# Nanobody mutations against acyl carrier protein

Target, acyl carrier protein: MEKTMEREEIIETIKGFLVEEFEVEEDLIEPNANLKETLDLDSLDYVDLVVIIESHFGFKVTAEDFTDIHTFEDFYNFVNNRLNG

Starting nanobody, numbered sequentially along its chain: EVQLVESGGGLVQAGGSLGLSCSASGLDVGRYANGWYRQAPGKQREFVARITIRGRIKYADTVKGRFTISRDNAKNTVYLQMNSLKPEDTAVYYCSSDLPSGREYWGQGTLVTVSS

Co-folded model of the target and the binder:
Amino acid sequence: MEKTMEREEIIETIKGFLVEEFEVEEDLIEPNANLKETLDLDSLDYVDLVVIIESHFGFKVTAEDFTDIHTFEDFYNFVNNRLNG
Amino acid sequence: EVQLVESGGGLVQAGGSLGLSCSASGLDVGRYANGWYRQAPGKQREFVARITIRGRIKYADTVKGRFTISRDNAKNTVYLQMNSLKPEDTAVYYCSSDLPSGREYWGQGTLVTVSS
């Protein structure tokens, strides 16, 4: 059985792949910052993000899952709920 | 079962070129960051090149401008083109498929020998 990820580990993992894959400055990844605006996401970028999330965390997501994800805090909560909830 | 198999190693004169391939089975290379590392006898394994899921590329300073990593998702293969080879490039070259938070996969290595 693989261990359940702690919230801090989830946040570090997400920040890591956002910096590496989207070249965003880590300092801009603030809990209250808007995810789409900070990463300059378009519809094609969500396709990439879906693949990246599945690769890192092992669960499937769809573009519809992002409808209610506005901030990085929302993103962390979404992932935490899928892994631990 | 995940398998990464390197090929293309051999003996080459300094200044020459060599192309390495890494064929994957049991995983899709496009879902991982893929890399090349090398280990010379008696030395620590060192980073050579990396290509991310989105296709962003990094090189070790010692190989920039001489080596090129590429990936063909349809063939499930990662490549390393090595040009202007030097004796200090002599090493066993390993390909990898990994994620910072995930499981690492490594090939068995292919020997590259650069004669002076």

All structures here are predictions, and the binding outcomes are computed from them rather than measured.

## T52Y

What does T52Y do in CDR2? Predicted binding is reduced. In the parent (the best design so far), T52 lies against target E20 and hydrogen-bonds to target E21. The variant has no reliable placement, perhaps because tyrosine is too large for this spot.

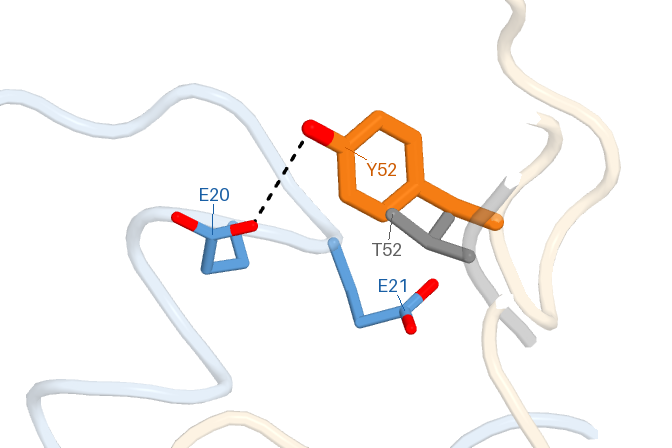
T52Y near target E20 and E21, with the old side chain gray, the new one orange and target residues blue. Throughout, dashed lines are the polar contacts of just the one model drawn; only those that persist from model to model count as bonds in the text.

## R31F/Y32H

How does R31F/Y32H fare in CDR1? It comes out ahead in the prediction and becomes the parent. F31 trades arginine's salt bridge with target E54 for packing on target V51, keeping the backbone hydrogen bond to target S55. H32 grazes that serine, whereas Y32 had no consistent contact. In CDR3, S101 gains a backbone hydrogen bond with target H56, while some packing by L99 and S101 disappears. Covering the nonpolar valine may help, but neither mutation is tested alone.

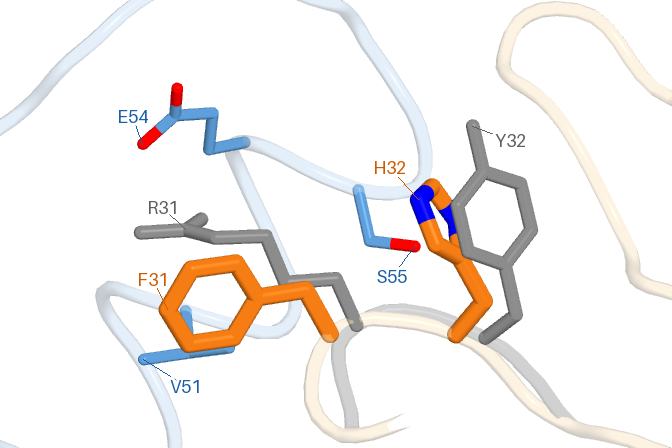
R31F/Y32H with target V51, E54 and S55.

## S101R

What follows from S101R in CDR3? Predicted binding is improved, and the mutation is carried forward. Arginine keeps serine's backbone bond with target H56 and adds a salt bridge to target E2. Its length and positive charge probably let it use an acidic group beyond serine's reach.

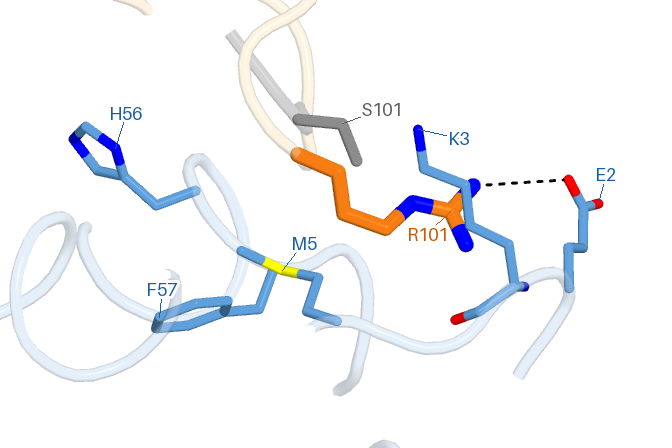
S101R with target E2, M5 and H56.

## R50K/P100F

How does R50K/P100F compare with the parent? It falls far behind in the prediction. In CDR2, K50 retains the salt bridge to target E20 but not arginine's packing. In CDR3, P100 rested on target F57 and G58, whereas F100 meets target T13 and G16 in a shifted pose. R101 loses its bonds to target E2 and H56. Rigid proline may have held the loop in place, though the lysine could also contribute.

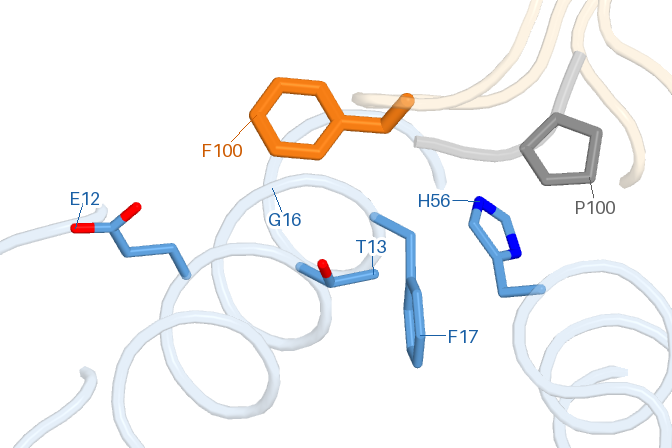
P100F near target T13 and G16, with the old binder laid onto the new pose.

## I53F/P100Y

What happens with I53F/P100Y? Predicted binding is greatly reduced. In CDR2, F53 extends isoleucine's packing on target I52 to target E21, D48 and V51. Y100 leaves target F57 and G58 for a patch including target F17, E20 and E21. The binder shifts, losing F31's bond to target S55 and R54's packing on target I52, while R101 switches from target E2 to E12. The rings' broader contacts apparently fail to compensate for the disturbance.

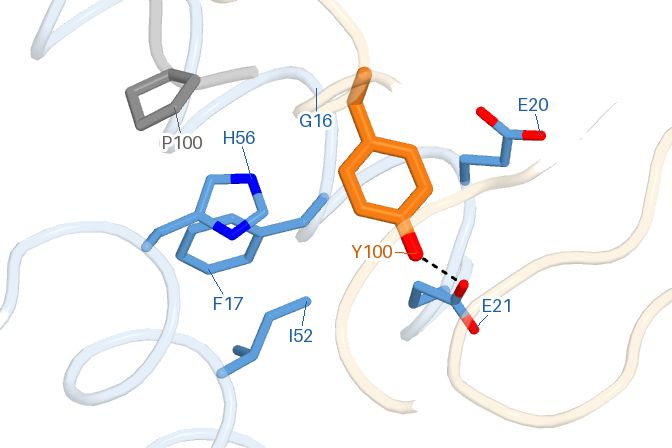
P100Y near target F17, E20 and E21, with the old binder laid onto the new pose.

## P100Y/R101K

Where does P100Y/R101K land? It trails far behind in the prediction. The pose shifts, taking position 100 from target F57 and G58 to T13 and G16. K101 pairs with target E12 instead of E2 and lacks the backbone bond with target H56. Displacement again accompanies an aromatic at 100, suggesting that proline matters, although it is never replaced alone.

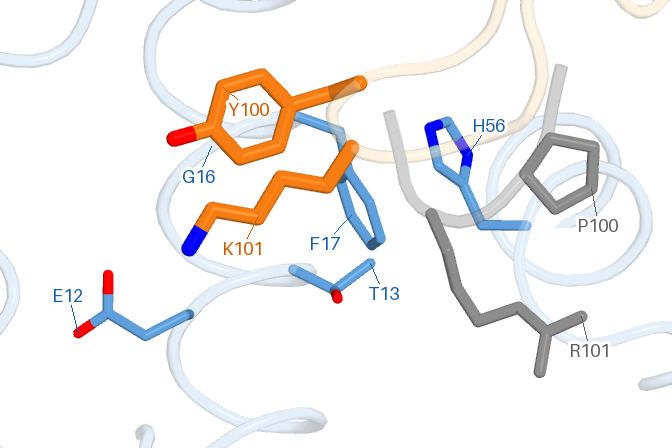
P100Y/R101K near target E12, T13 and G16, with the old binder laid onto the new pose.

## R56Y/P100K

What is the effect of R56Y/P100K? It is predicted to diminish binding sharply. The parent's R56, in CDR2, forms a salt bridge with target E23 and a hydrogen bond to the backbone of target E21. Tyrosine removes that charge, while lysine replaces the proline against target F57 and G58. No dependable pose emerges to show which matters more.

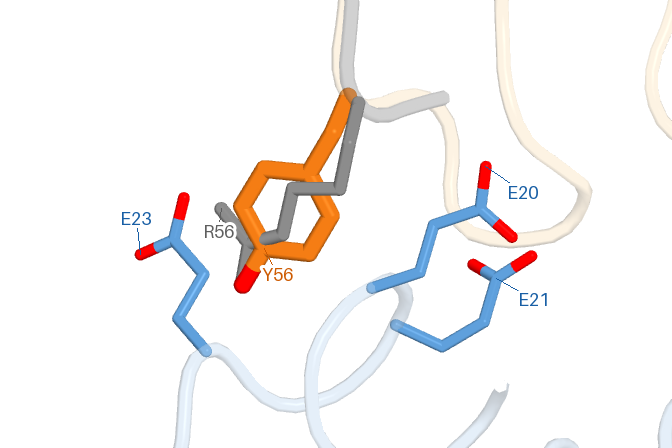
R56Y near target E20, E21 and E23.

## I53M/R56K

How does CDR2 respond to I53M/R56K? Predicted binding is reduced. M53 still touches target I52 and adds target V51 and S55. K56 keeps the salt bridge to target E23 but loses the hydrogen bond to target E21's backbone, and R54 stops packing on target D48. Even substitutions that preserve charge and hydrophobicity may unsettle this loop's fit.

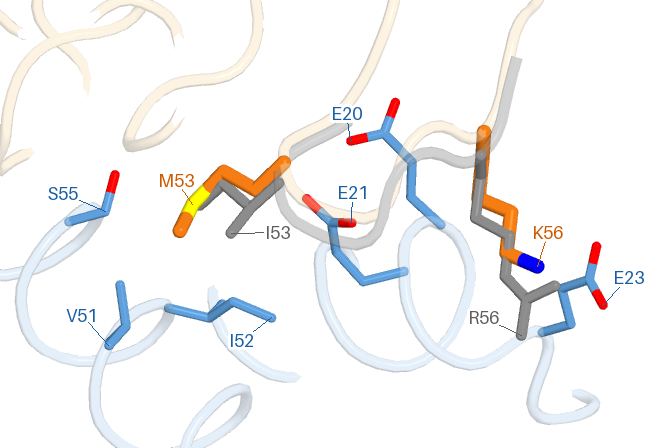
I53M/R56K with target E21, E23, V51, I52 and S55.

## R54K

What does R54K change in CDR2? The variant comes out behind in the prediction. Like arginine, lysine packs on target E21, F22, D48 and I52 and forms salt bridges with target D45 and D48. However, the hydrogen bond to target E21's backbone disappears, as does R101's bridge to target E2. Arginine's broad guanidinium group probably offers hydrogen bonding that charge alone cannot replace.

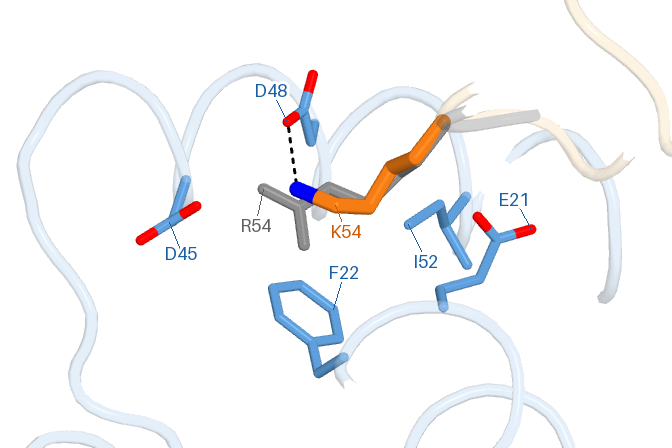
R54K with target E21, F22, D45 and D48.

## F31G/R54Y

What comes of F31G/R54Y? Predicted binding drops steeply, and the complex has no trustworthy arrangement. Glycine removes the ring that covered target V51, and tyrosine removes the positive charge beside target D45 and D48. Either loss could be responsible.

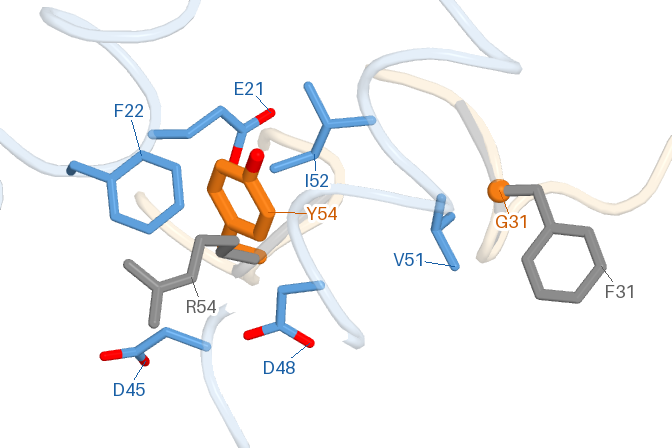
F31G/R54Y near target D45, D48 and V51, with the variant laid onto the earlier design's pose.

## R50Y/R54N

How does R50Y/R54N perform? It comes out far behind in the prediction, without a settled pose. The parent's R50 pairs with target E20, and its R54 with target D45 and D48. Neutral replacements cannot form these salt bridges, a likely handicap on such an acidic surface.

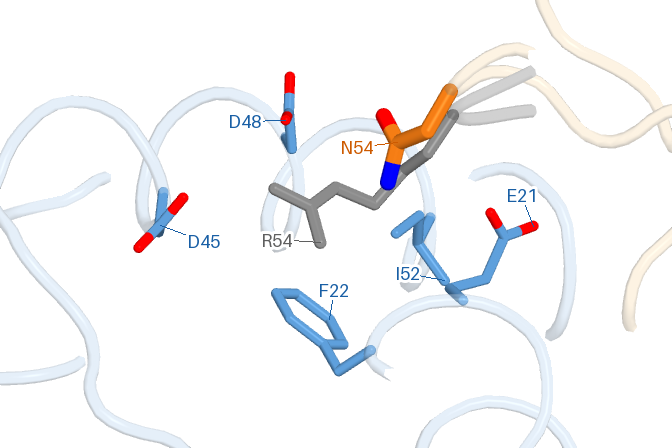
R54N near target D45 and D48, with the variant laid onto the earlier design's pose.

## H32S/R101H

What results from H32S/R101H? Predicted binding is much reduced, and placement is uncertain. H32 only brushed target S55, while R101 bonded to target E2 and H56. Shorter, mostly neutral histidine is a poor substitute in a salt bridge, but the serine might also alter CDR1's shape.

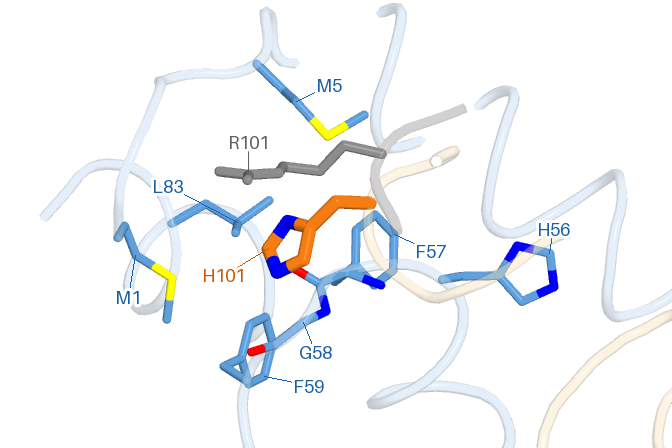
R101H near target M5, H56 and F57, with the variant laid onto the earlier design's pose.

## R101N

What about R101N? It is predicted to diminish binding. The backbone bond with target H56 survives and H32 gains a hydrogen bond to target S55, but the bridge to target E2 is gone. Like the original serine, asparagine seems too short to make a useful side-chain contact here.

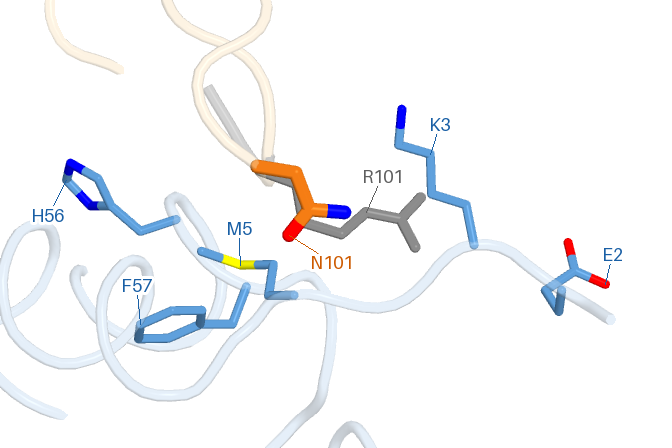
R101N with target E2, M5 and H56.

## F31E/R50W

Where does F31E/R50W stand? Predicted binding is greatly reduced, with no credible pose. Glutamate replaces the ring on target V51, bringing negative charge toward an already acidic helix. Tryptophan cannot reproduce R50's salt bridge with target E20. Both are plausible causes.

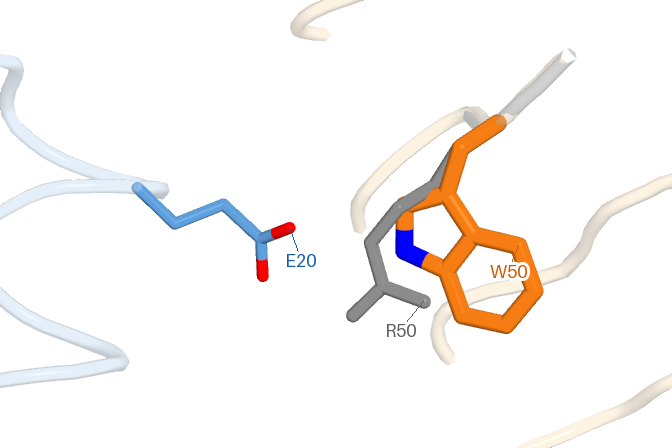
R50W near target E20, with the variant laid onto the earlier design's pose.

## R56V/R101L

How does R56V/R101L turn out? It is predicted to boost binding and becomes the parent. V56 keeps packing on target E23 but gives up arginine's salt bridge there and its contacts with target E21. L101 exchanges the bridge to target E2 for packing on target M5 and F57, retaining the backbone bond with target H56. Leucine suits these nonpolar neighbors, which may explain the gain, though its share cannot be separated from valine's. Together, these two salt bridges prove dispensable in the model.

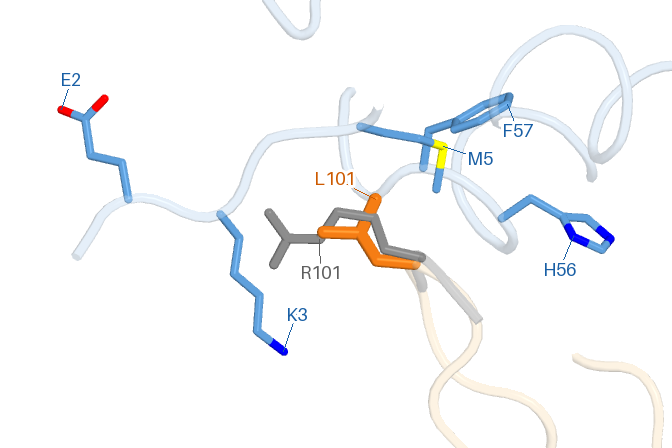
R101L with target E2, M5, H56 and F57.

## T52A/V56W

What does T52A/V56W bring? The variant lands far behind in the prediction and cannot be placed reliably. Alanine lacks the hydroxyl with which T52 can hydrogen-bond to target E21, and offers less packing against target E20. Tryptophan may also be too bulky where valine touched target E23.

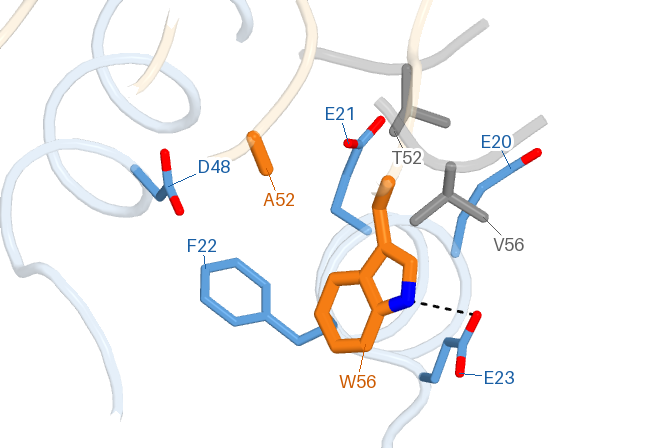
T52A/V56W near target E20, E21 and E23.

## I53N

How does the interface take I53N? Predicted binding falls sharply, leaving no convincing pose. I53 packed on target I52 and hydrogen-bonded through its backbone to target E21. Asparagine is similar in size but polar, so losing the hydrophobic contact is the likely cause.

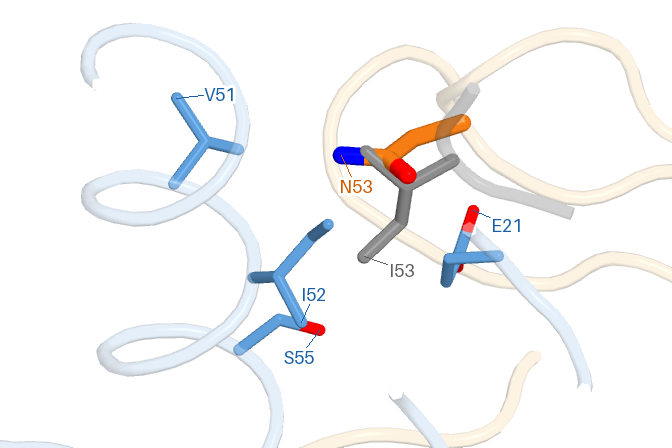
I53N near target E21 and I52, with the variant laid onto the earlier design's pose.

## V56Y/L101N

What happens with V56Y/L101N? It is predicted to diminish binding greatly. Y56 touches target E21 as well as E23, while T52 loses its packing on target E21. N101 keeps the backbone bond with target H56 but leaves target M5 and F57 for K3. Losing that nonpolar packing plausibly hurts, though tyrosine may share responsibility.

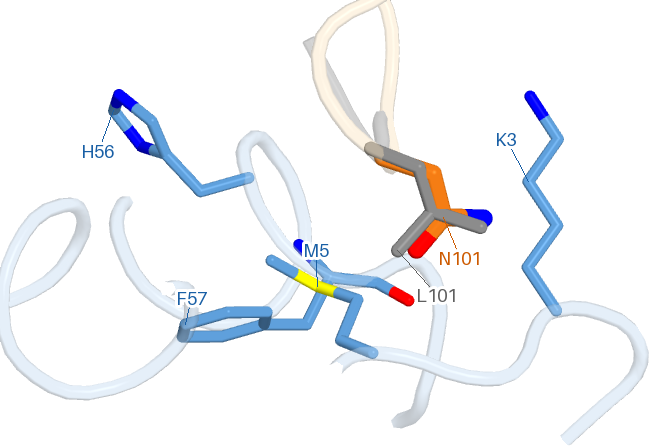
L101N with target K3, M5, H56 and F57.

## R50P/I53V

How does R50P/I53V fare? Predicted binding is far weaker, and no clear pose is found. Proline removes the salt bridge to target E20 and could distort the backbone at the start of CDR2. Valine shortens the side chain that reached target I52. Their separate effects are unknown.

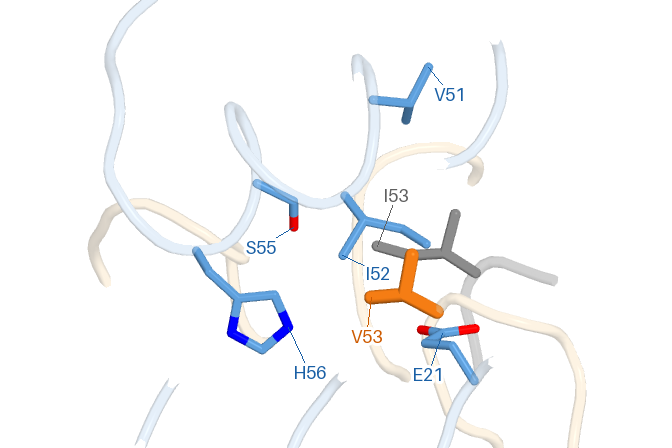
I53V near target E21 and I52, with the variant laid onto the earlier design's pose.

## The final design

The best design carries R31F/Y32H/R56V/S101L. It comes out far ahead of the starting nanobody in the prediction, with a confidently modelled interface.

Final sequence: EVQLVESGGGLVQAGGSLGLSCSASGLDVGFHANGWYRQAPGKQREFVARITIRGVIKYADTVKGRFTISRDNAKNTVYLQMNSLKPEDTAVYYCSSDLPLGREYWGQGTLVTVSS

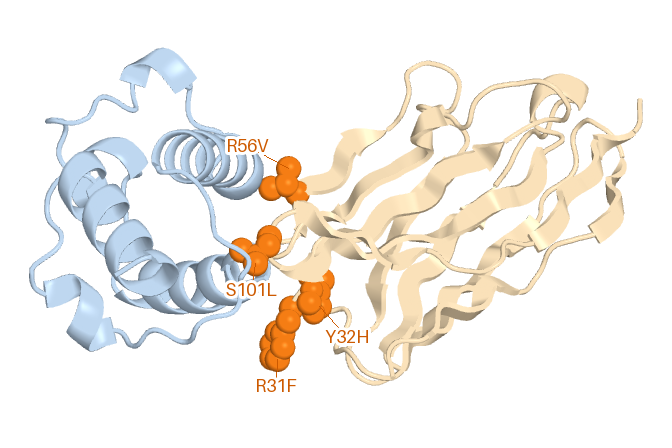
The final complex, with the target pale blue, the binder pale orange and side chains that differ from the start as orange spheres.

## What this target wants

The predictions favor a CDR2 that matches the target's acidic helical surface. Binder R54 reaches target D45 and D48, and even lysine falls short there. Binder R50 pairs with target E20, small polar T52 hydrogen-bonds to target E21, and hydrophobic I53 rests on target I52.

Around this core, they favor nonpolar packing: binder F31 on target V51 (introduced alongside H32), compact V56 against target E23, P100 on target F57 and G58, and L101 on target M5 and F57. Position 101 also bonds through its backbone to target H56, and its side chain does better with enough reach to engage the target's N-terminal region.

The predictions argue against tyrosine at binder position 52, asparagine at 53 or 101, and replacing R54. Changes to R50 or P100 and aromatics at 56 also fare poorly, though only tested alongside other mutations. Extra contacts are no guarantee of better predicted binding, especially when the binder shifts to make them.